The target is a DUF721 domain-containing protein: MVRVRDAKPEELAPKPRKPRALSPRQLAIKRREATLDKVLNELGAGPASWIKKIELEDNEKLVTIRAAVARQIKASGSTVNLGVRNGAIYLSRGPIPGGRGGRRKKSA

The starting binder is a nanobody, numbered sequentially along its chain: QLQLVESGGGLVQAGGSLRLSCTASGSTKAMGWFRQGPGKEREFVAVIFVEDGTTYYVDSVKGRFTISRDNAKNTLYLQMNSLKSEDTAVYYCAAISISGFGYRYWGKGTRVTVSS

Predicted starting complex, target first:
Amino acid sequence: MVRVRDAKPEELAPKPRKPRALSPRQLAIKRREATLDKVLNELGAGPASWIKKIELEDNEKLVTIRAAVARQIKASGSTVNLGVRNGAIYLSRGPIPGGRGGRRKKSA
Amino acid sequence: QLQLVESGGGLVQAGGSLRLSCTASGSTKAMGWFRQGPGKEREFVAVIFVEDGTTYYVDSVKGRFTISRDNAKNTLYLQMNSLKSEDTAVYYCAAISISGFGYRYWGKGTRVTVSS
Repeated sequence: MVRVRDAKPEELAPKPRKPRALSPRQLAIKRREATLDKVLNELGAGPASWIKKIELEDNEKLVTIRAAVARQIKASGSTVNLGVRNGAIYLSRGPIPGGRGGRRKKSA
Repeated sequence: QLQLVESGGGLVQAGGSLRLSCTASGSTKAMGWFRQGPGKEREFVAVIFVEDGTTYYVDSVKGRFTISRDNAKNTLYLQMNSLKSEDTAVYYCAAISISGFGYRYWGKGTRVTVSS
């Protein structure tokens, strides 16, 4: 059995919202994106032979981070190569040593 | 439209010092120095990033050149010490805008001649 009474005007007033705060994960994403912007600017501004290494933190999955990095490179319009070696991501405007052999040289 | 104006070039004896300046007309996320010697391609010298003040130098100038920036004046500096004849070049200021990628803005250059 429900109970019914007259509403008080203040019960209809919206509660003040707390200012929005970023979660720890959202903060980490923003820091990574800012760091990568800086790295891409460095690669665009320095010698073509520069190679930058992105080391993953323990709570980061390579597949996820590589995909995010690749998307940000594309959005920047940069001609930056991305390679993966020994669980780390490498970026350069030039070749990244230690890659697999040429994919187009296989015999059919 | 970002504009960059260099100054401070000149003739200096080997072993001497010179300070280059570059004033930017707007906000940047990074500013750098490049140089082009006679018969050579333009090469990177140094960069400073506005957000955290991080700097990088080409190996040939490490320990001799210092890049710095006065944030209030939007002015970039290159202090060049222990100058060598191979430092003779036209020096260019370059910048990356807040929203840009790569160096899109370049000054006209200032000439530095190092005599032996």

Every structure here, and every gain, loss or tie in binding, is a computational estimate rather than a measurement.

The first candidate makes the binder edits I96M/G102Q. I96 rests against the target's A45, while G102 has no lasting contact. With these edits, the predicted complex is more stable, and it becomes the baseline. M96 reaches target G44 as well as A45, Q102 finds no steady partner, and the binder's F101 trades target S78 for N41. The longer methionine may cover more helix, or replacing glycine may stiffen the loop.

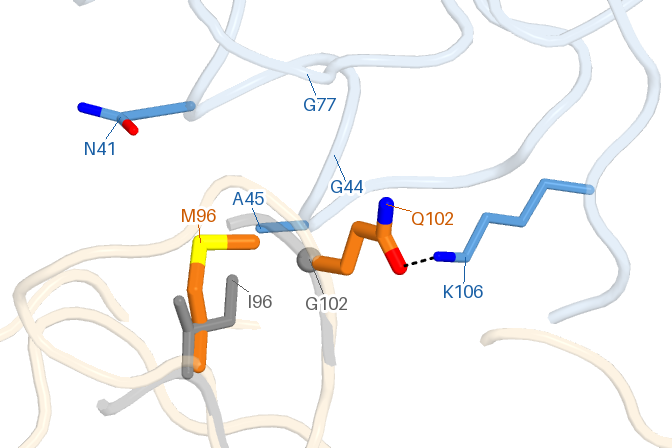
I96M/G102Q near target G44 and A45, the old binder overlaid on the new pose, with old side chains gray, new ones orange and target residues blue. Only one of the repeated predictions is pictured each time, with dashes for its possible hydrogen bonds; the text goes by what most predictions agree on, which may be fewer bonds.

Next comes Y56H/M96L/Q102S. Binder Y56 hydrogen-bonds to target E42 and leans on W50, M96 covers target G44 and A45, and Q102 is free. The computed effect on binding is strongly detrimental. No reliable pose emerges, but histidine may be too short to replace tyrosine's contacts.

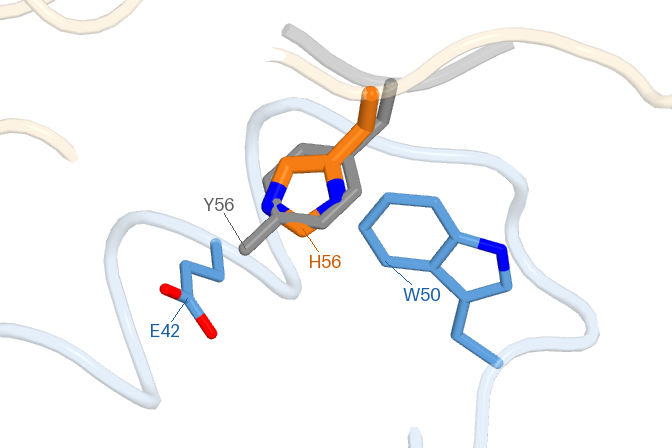
Y56H beside target E42 and W50.

In S99G/F101Y, the serine has no steady partner, while the phenylalanine sits among target D37, L40, N41 and S76. Predicted binding increases, and both edits carry forward. Y101 keeps those neighbors, adds target S78 and hydrogen-bonds to D37. Tyrosine plausibly suits this site because it preserves the ring while offering a hydroxyl to the carboxylate, though S99G may also contribute.

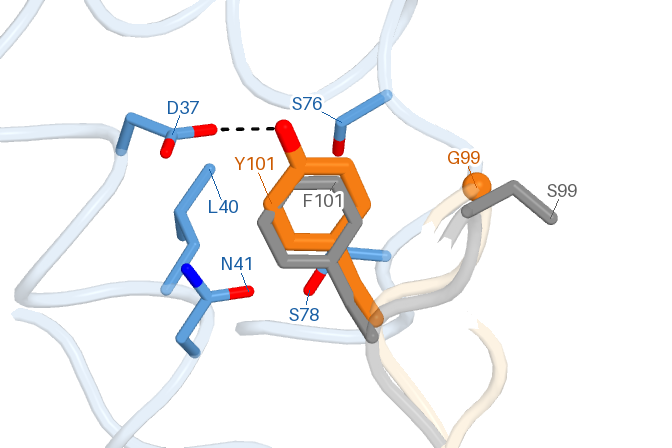
S99G/F101Y with target D37, L40, N41, S76 and S78.

F49Y/Y101T/Q102S replaces that tyrosine, along with F49, which lies across target N41, E42 and A45, and Q102, which now grazes target G77 and T79. This binder is expected to engage far less tightly than the baseline. Its placement is uncertain, but threonine probably cannot fill the space a ring leaves.

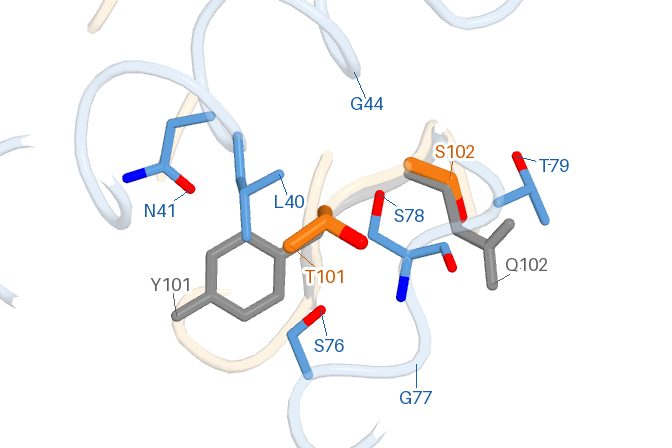
Y101T/Q102S overlaid on the earlier pose, near target L40, N41 and G77.

F49K/Y103V changes the ring over target N41, E42 and A45, plus a tyrosine that presses on A45 and hydrogen-bonds to its backbone. The modelled outcome is a steep decline, with no dependable pose. Losing both rings likely strips much of the packing around the small alanine.

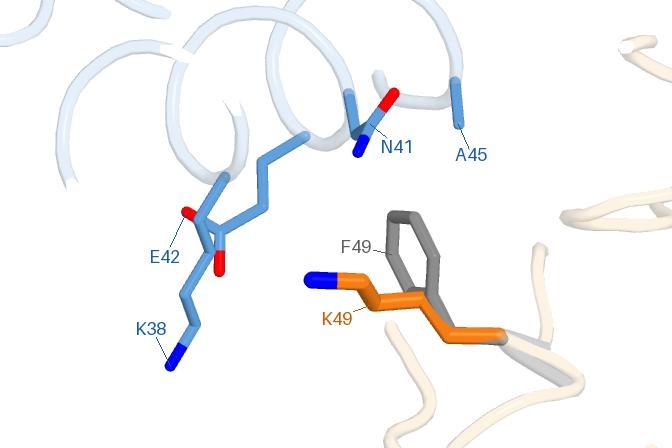
F49K overlaid on the earlier pose, with target K38, N41, E42 and A45.

F49L/G100Y alters the same phenylalanine and a glycine that brushes target N41. It yields a binder predicted to grip less firmly. L49 only skims target N41, E42 and A45, and Y100 finds no stable contact. Hydrophobicity alone seems insufficient at binder position 49, where leucine lacks the ring's broad face.

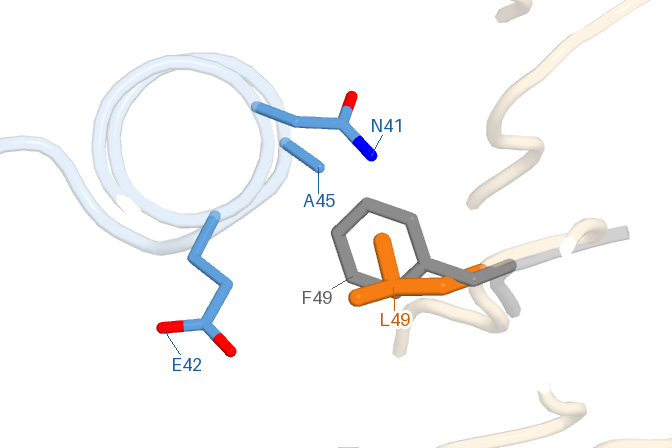
F49L beside target N41, E42 and A45.

V47G/F49Y edits two binder residues that both rest on target A45. The modelled complex is far less stable than the baseline. G47 hardly reaches A45, and Y49 hydrogen-bonds to target N41 but no longer packs against E42 or A45. Binder Y56 picks up target A45 and G46. These new contacts apparently cannot repay the lost packing.

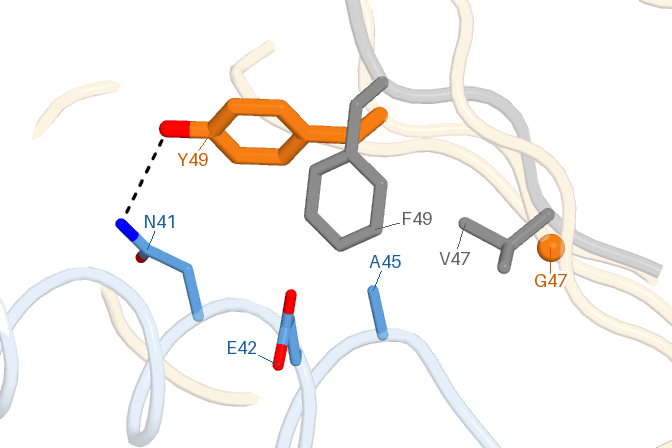
V47G/F49Y with target N41, E42 and A45.

V47Q/Y101H/Y103G swaps two residues touching target A45 and the tyrosine bonded to target D37. The predicted effect is severely unfavorable. Without a trustworthy pose the cause is unclear, though three packing side chains change at once.

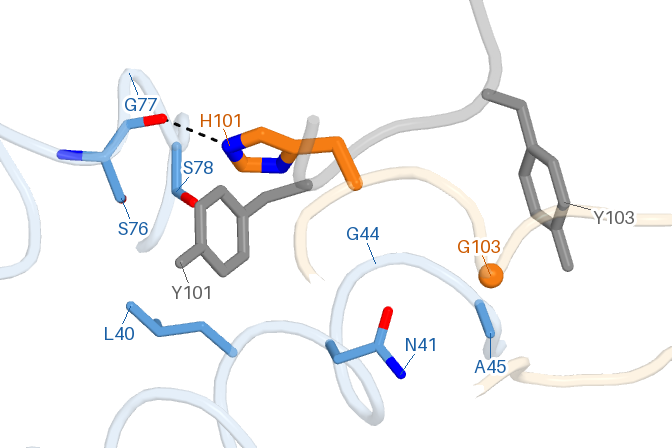
Y101H/Y103G near target L40, N41, A45 and S76.

F49E/Y101L replaces the rings that meet target E42 and D37, respectively. Computed binding drops sharply, and no convincing complex forms. Glutamate may be repelled by E42, and leucine has no hydroxyl to offer D37.

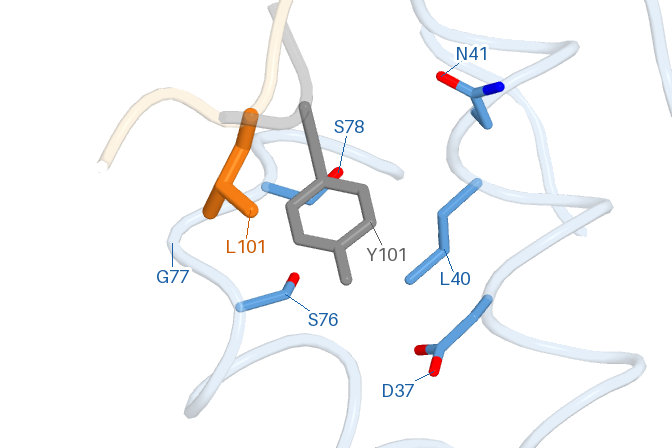
Y101L among target D37, L40, N41 and S76.

With M96I/Q102T, the outgoing methionine touches target G44 and A45, and the glutamine grazes G77 and T79. This binder is expected to engage about as tightly as the baseline, which stays in place. I96 keeps only A45, T102 has no steady partner, and binder Y101 loses target S78. Those lost contacts seem to matter little.

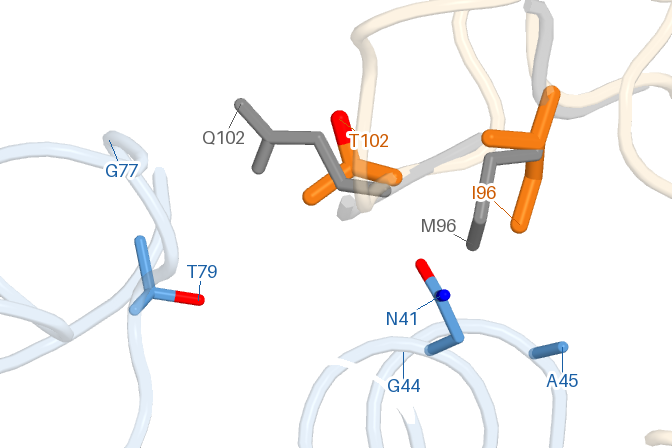
M96I/Q102T with target G44, A45, G77 and T79.

The next candidate is Y56I/Q102L. In the baseline, Y56 rests against target W50, and Q102 lightly meets target G77 and T79. The predicted result is a large decline. The pose is unresolved, but branched isoleucine may be a poor substitute for a flat ring against tryptophan.

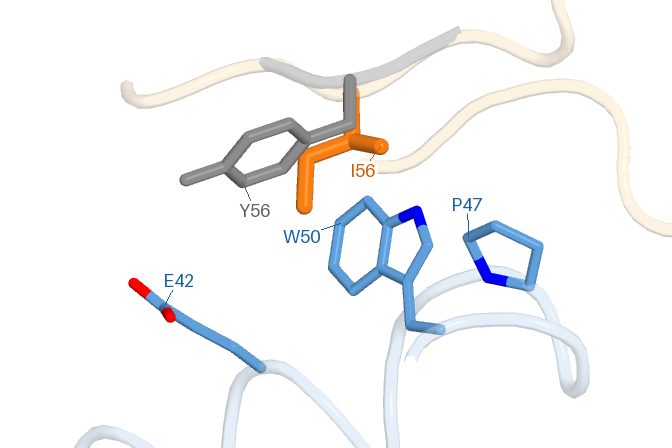
Y56I overlaid on the earlier pose, beside target E42, P47 and W50.

F49A/Y101F removes the ring over target N41, E42 and A45 and the hydroxyl bonded to D37. The resulting binder has a far weaker predicted grip and no credible pose. Earlier baselines tolerate F101, so suspicion falls mainly on F49A.

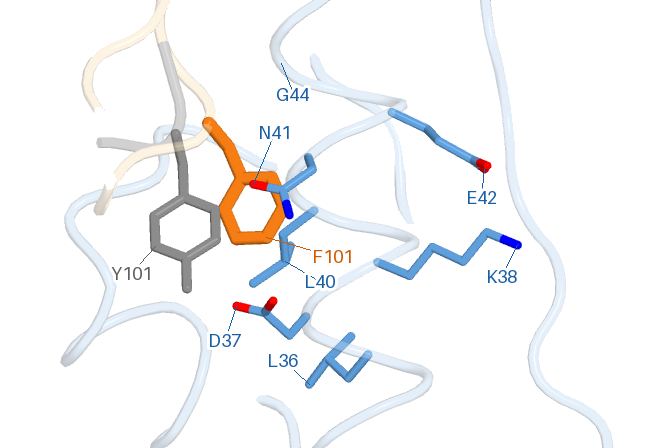
Y101F overlaid on the earlier pose, near target D37, L40 and N41.

Y56W/G100S enlarges both the ring touching target W50 and the glycine near target N41. The computed complex is much less stable, and its geometry is uncertain. Tryptophan may be too bulky, or serine may disturb a loop shape that needs glycine.

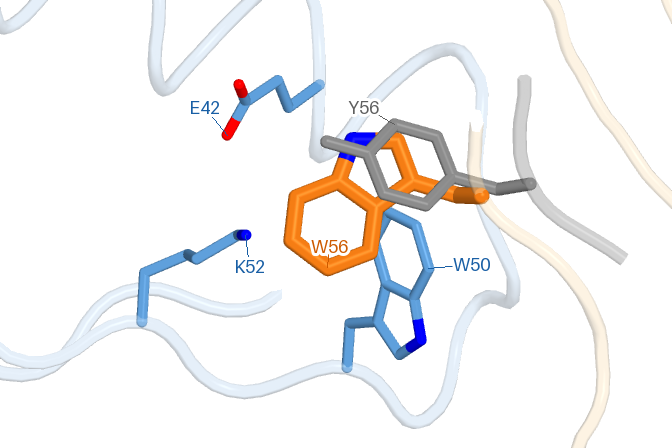
Y56W with target E42, W50 and K52.

In T28A/M96I/R104S, only the methionine starts in steady contact, at target G44 and A45. The predicted effect is favorable, making this the new baseline. I96 touches A45, while A28 and S104 have no lasting partners. These contacts do not explain the gain, which might come from loop shape or reduced positive charge.

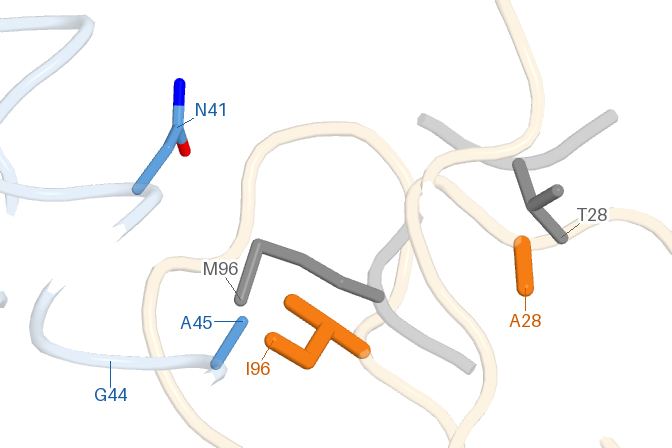
T28A/M96I with target N41, G44 and A45.

F49G/I96P/Y101H replaces two side chains resting on target A45 and the tyrosine bonded to target D37. Estimated binding falls steeply, leaving no reliable pose. Likely costs include the missing phenyl ring, a backbone constrained by proline and histidine's shorter reach.

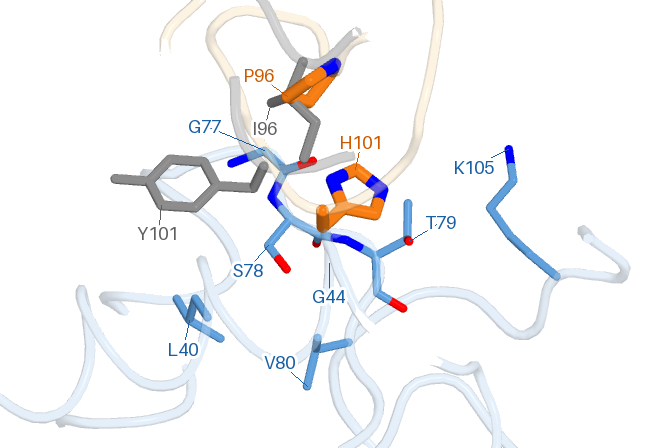
I96P/Y101H overlaid on the earlier pose, near target L40, G44 and S78.

K29Y/Y101N/Q102T changes residues that now hydrogen-bond to target N41, D37 and the G77 backbone, respectively. This binder is predicted to hold far less tightly than the baseline. It cannot be placed with confidence, but it probably gives up those bonds along with the packing of Y101.

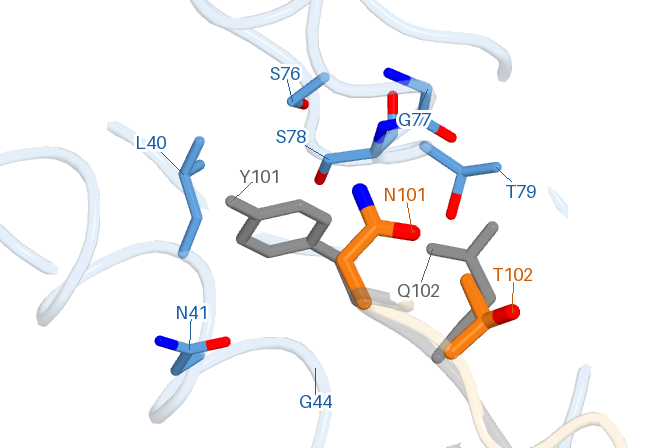
Y101N/Q102T overlaid on the earlier pose, near target N41, S76 and G77.

The best design overall carries T28A/S99G/F101Y/G102Q/R104S, with position 96 back at isoleucine. It is predicted to bind far better than the start, and its modelled interface is moderately confident.

Its sequence is: QLQLVESGGGLVQAGGSLRLSCTASGSAKAMGWFRQGPGKEREFVAVIFVEDGTTYYVDSVKGRFTISRDNAKNTLYLQMNSLKSEDTAVYYCAAISIGGYQYSYWGKGTRVTVSS

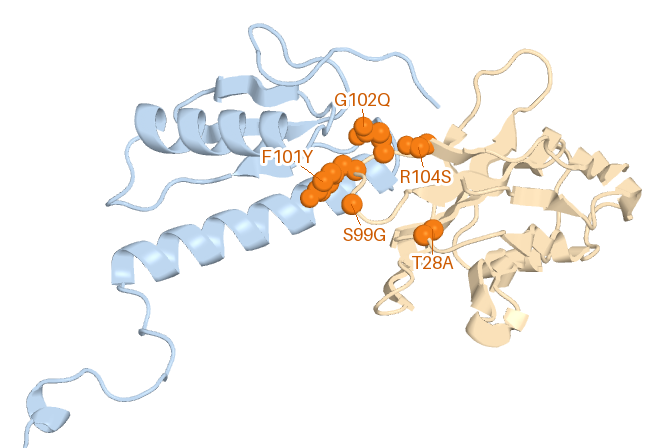
The final complex, with the target pale blue, the binder pale orange and side chains that differ from the start as orange spheres.

The predictions favor a binder that covers the target's helical stretch from D37 to A45 with aromatic and other nonpolar side chains. That means phenylalanine at binder position 49, with V47, Y103 and isoleucine or methionine at 96 gathered around target A45. They also favor tyrosine at 101 and 56, each pairing a ring for packing with a hydroxyl for a target acid, D37 and E42 respectively. Around this core, binder F44, never edited, covers target G46 and P47, while binder K29 and Q102 hydrogen-bond to target N41 and the G77 backbone.

The predictions disfavor trading the central rings for small, aliphatic or charged side chains, or gaining a hydrogen bond at the cost of packing. Even other aromatics at 49 and 56 appear only in candidates with weaker predicted binding, although every candidate combines edits, so each position's share remains an inference.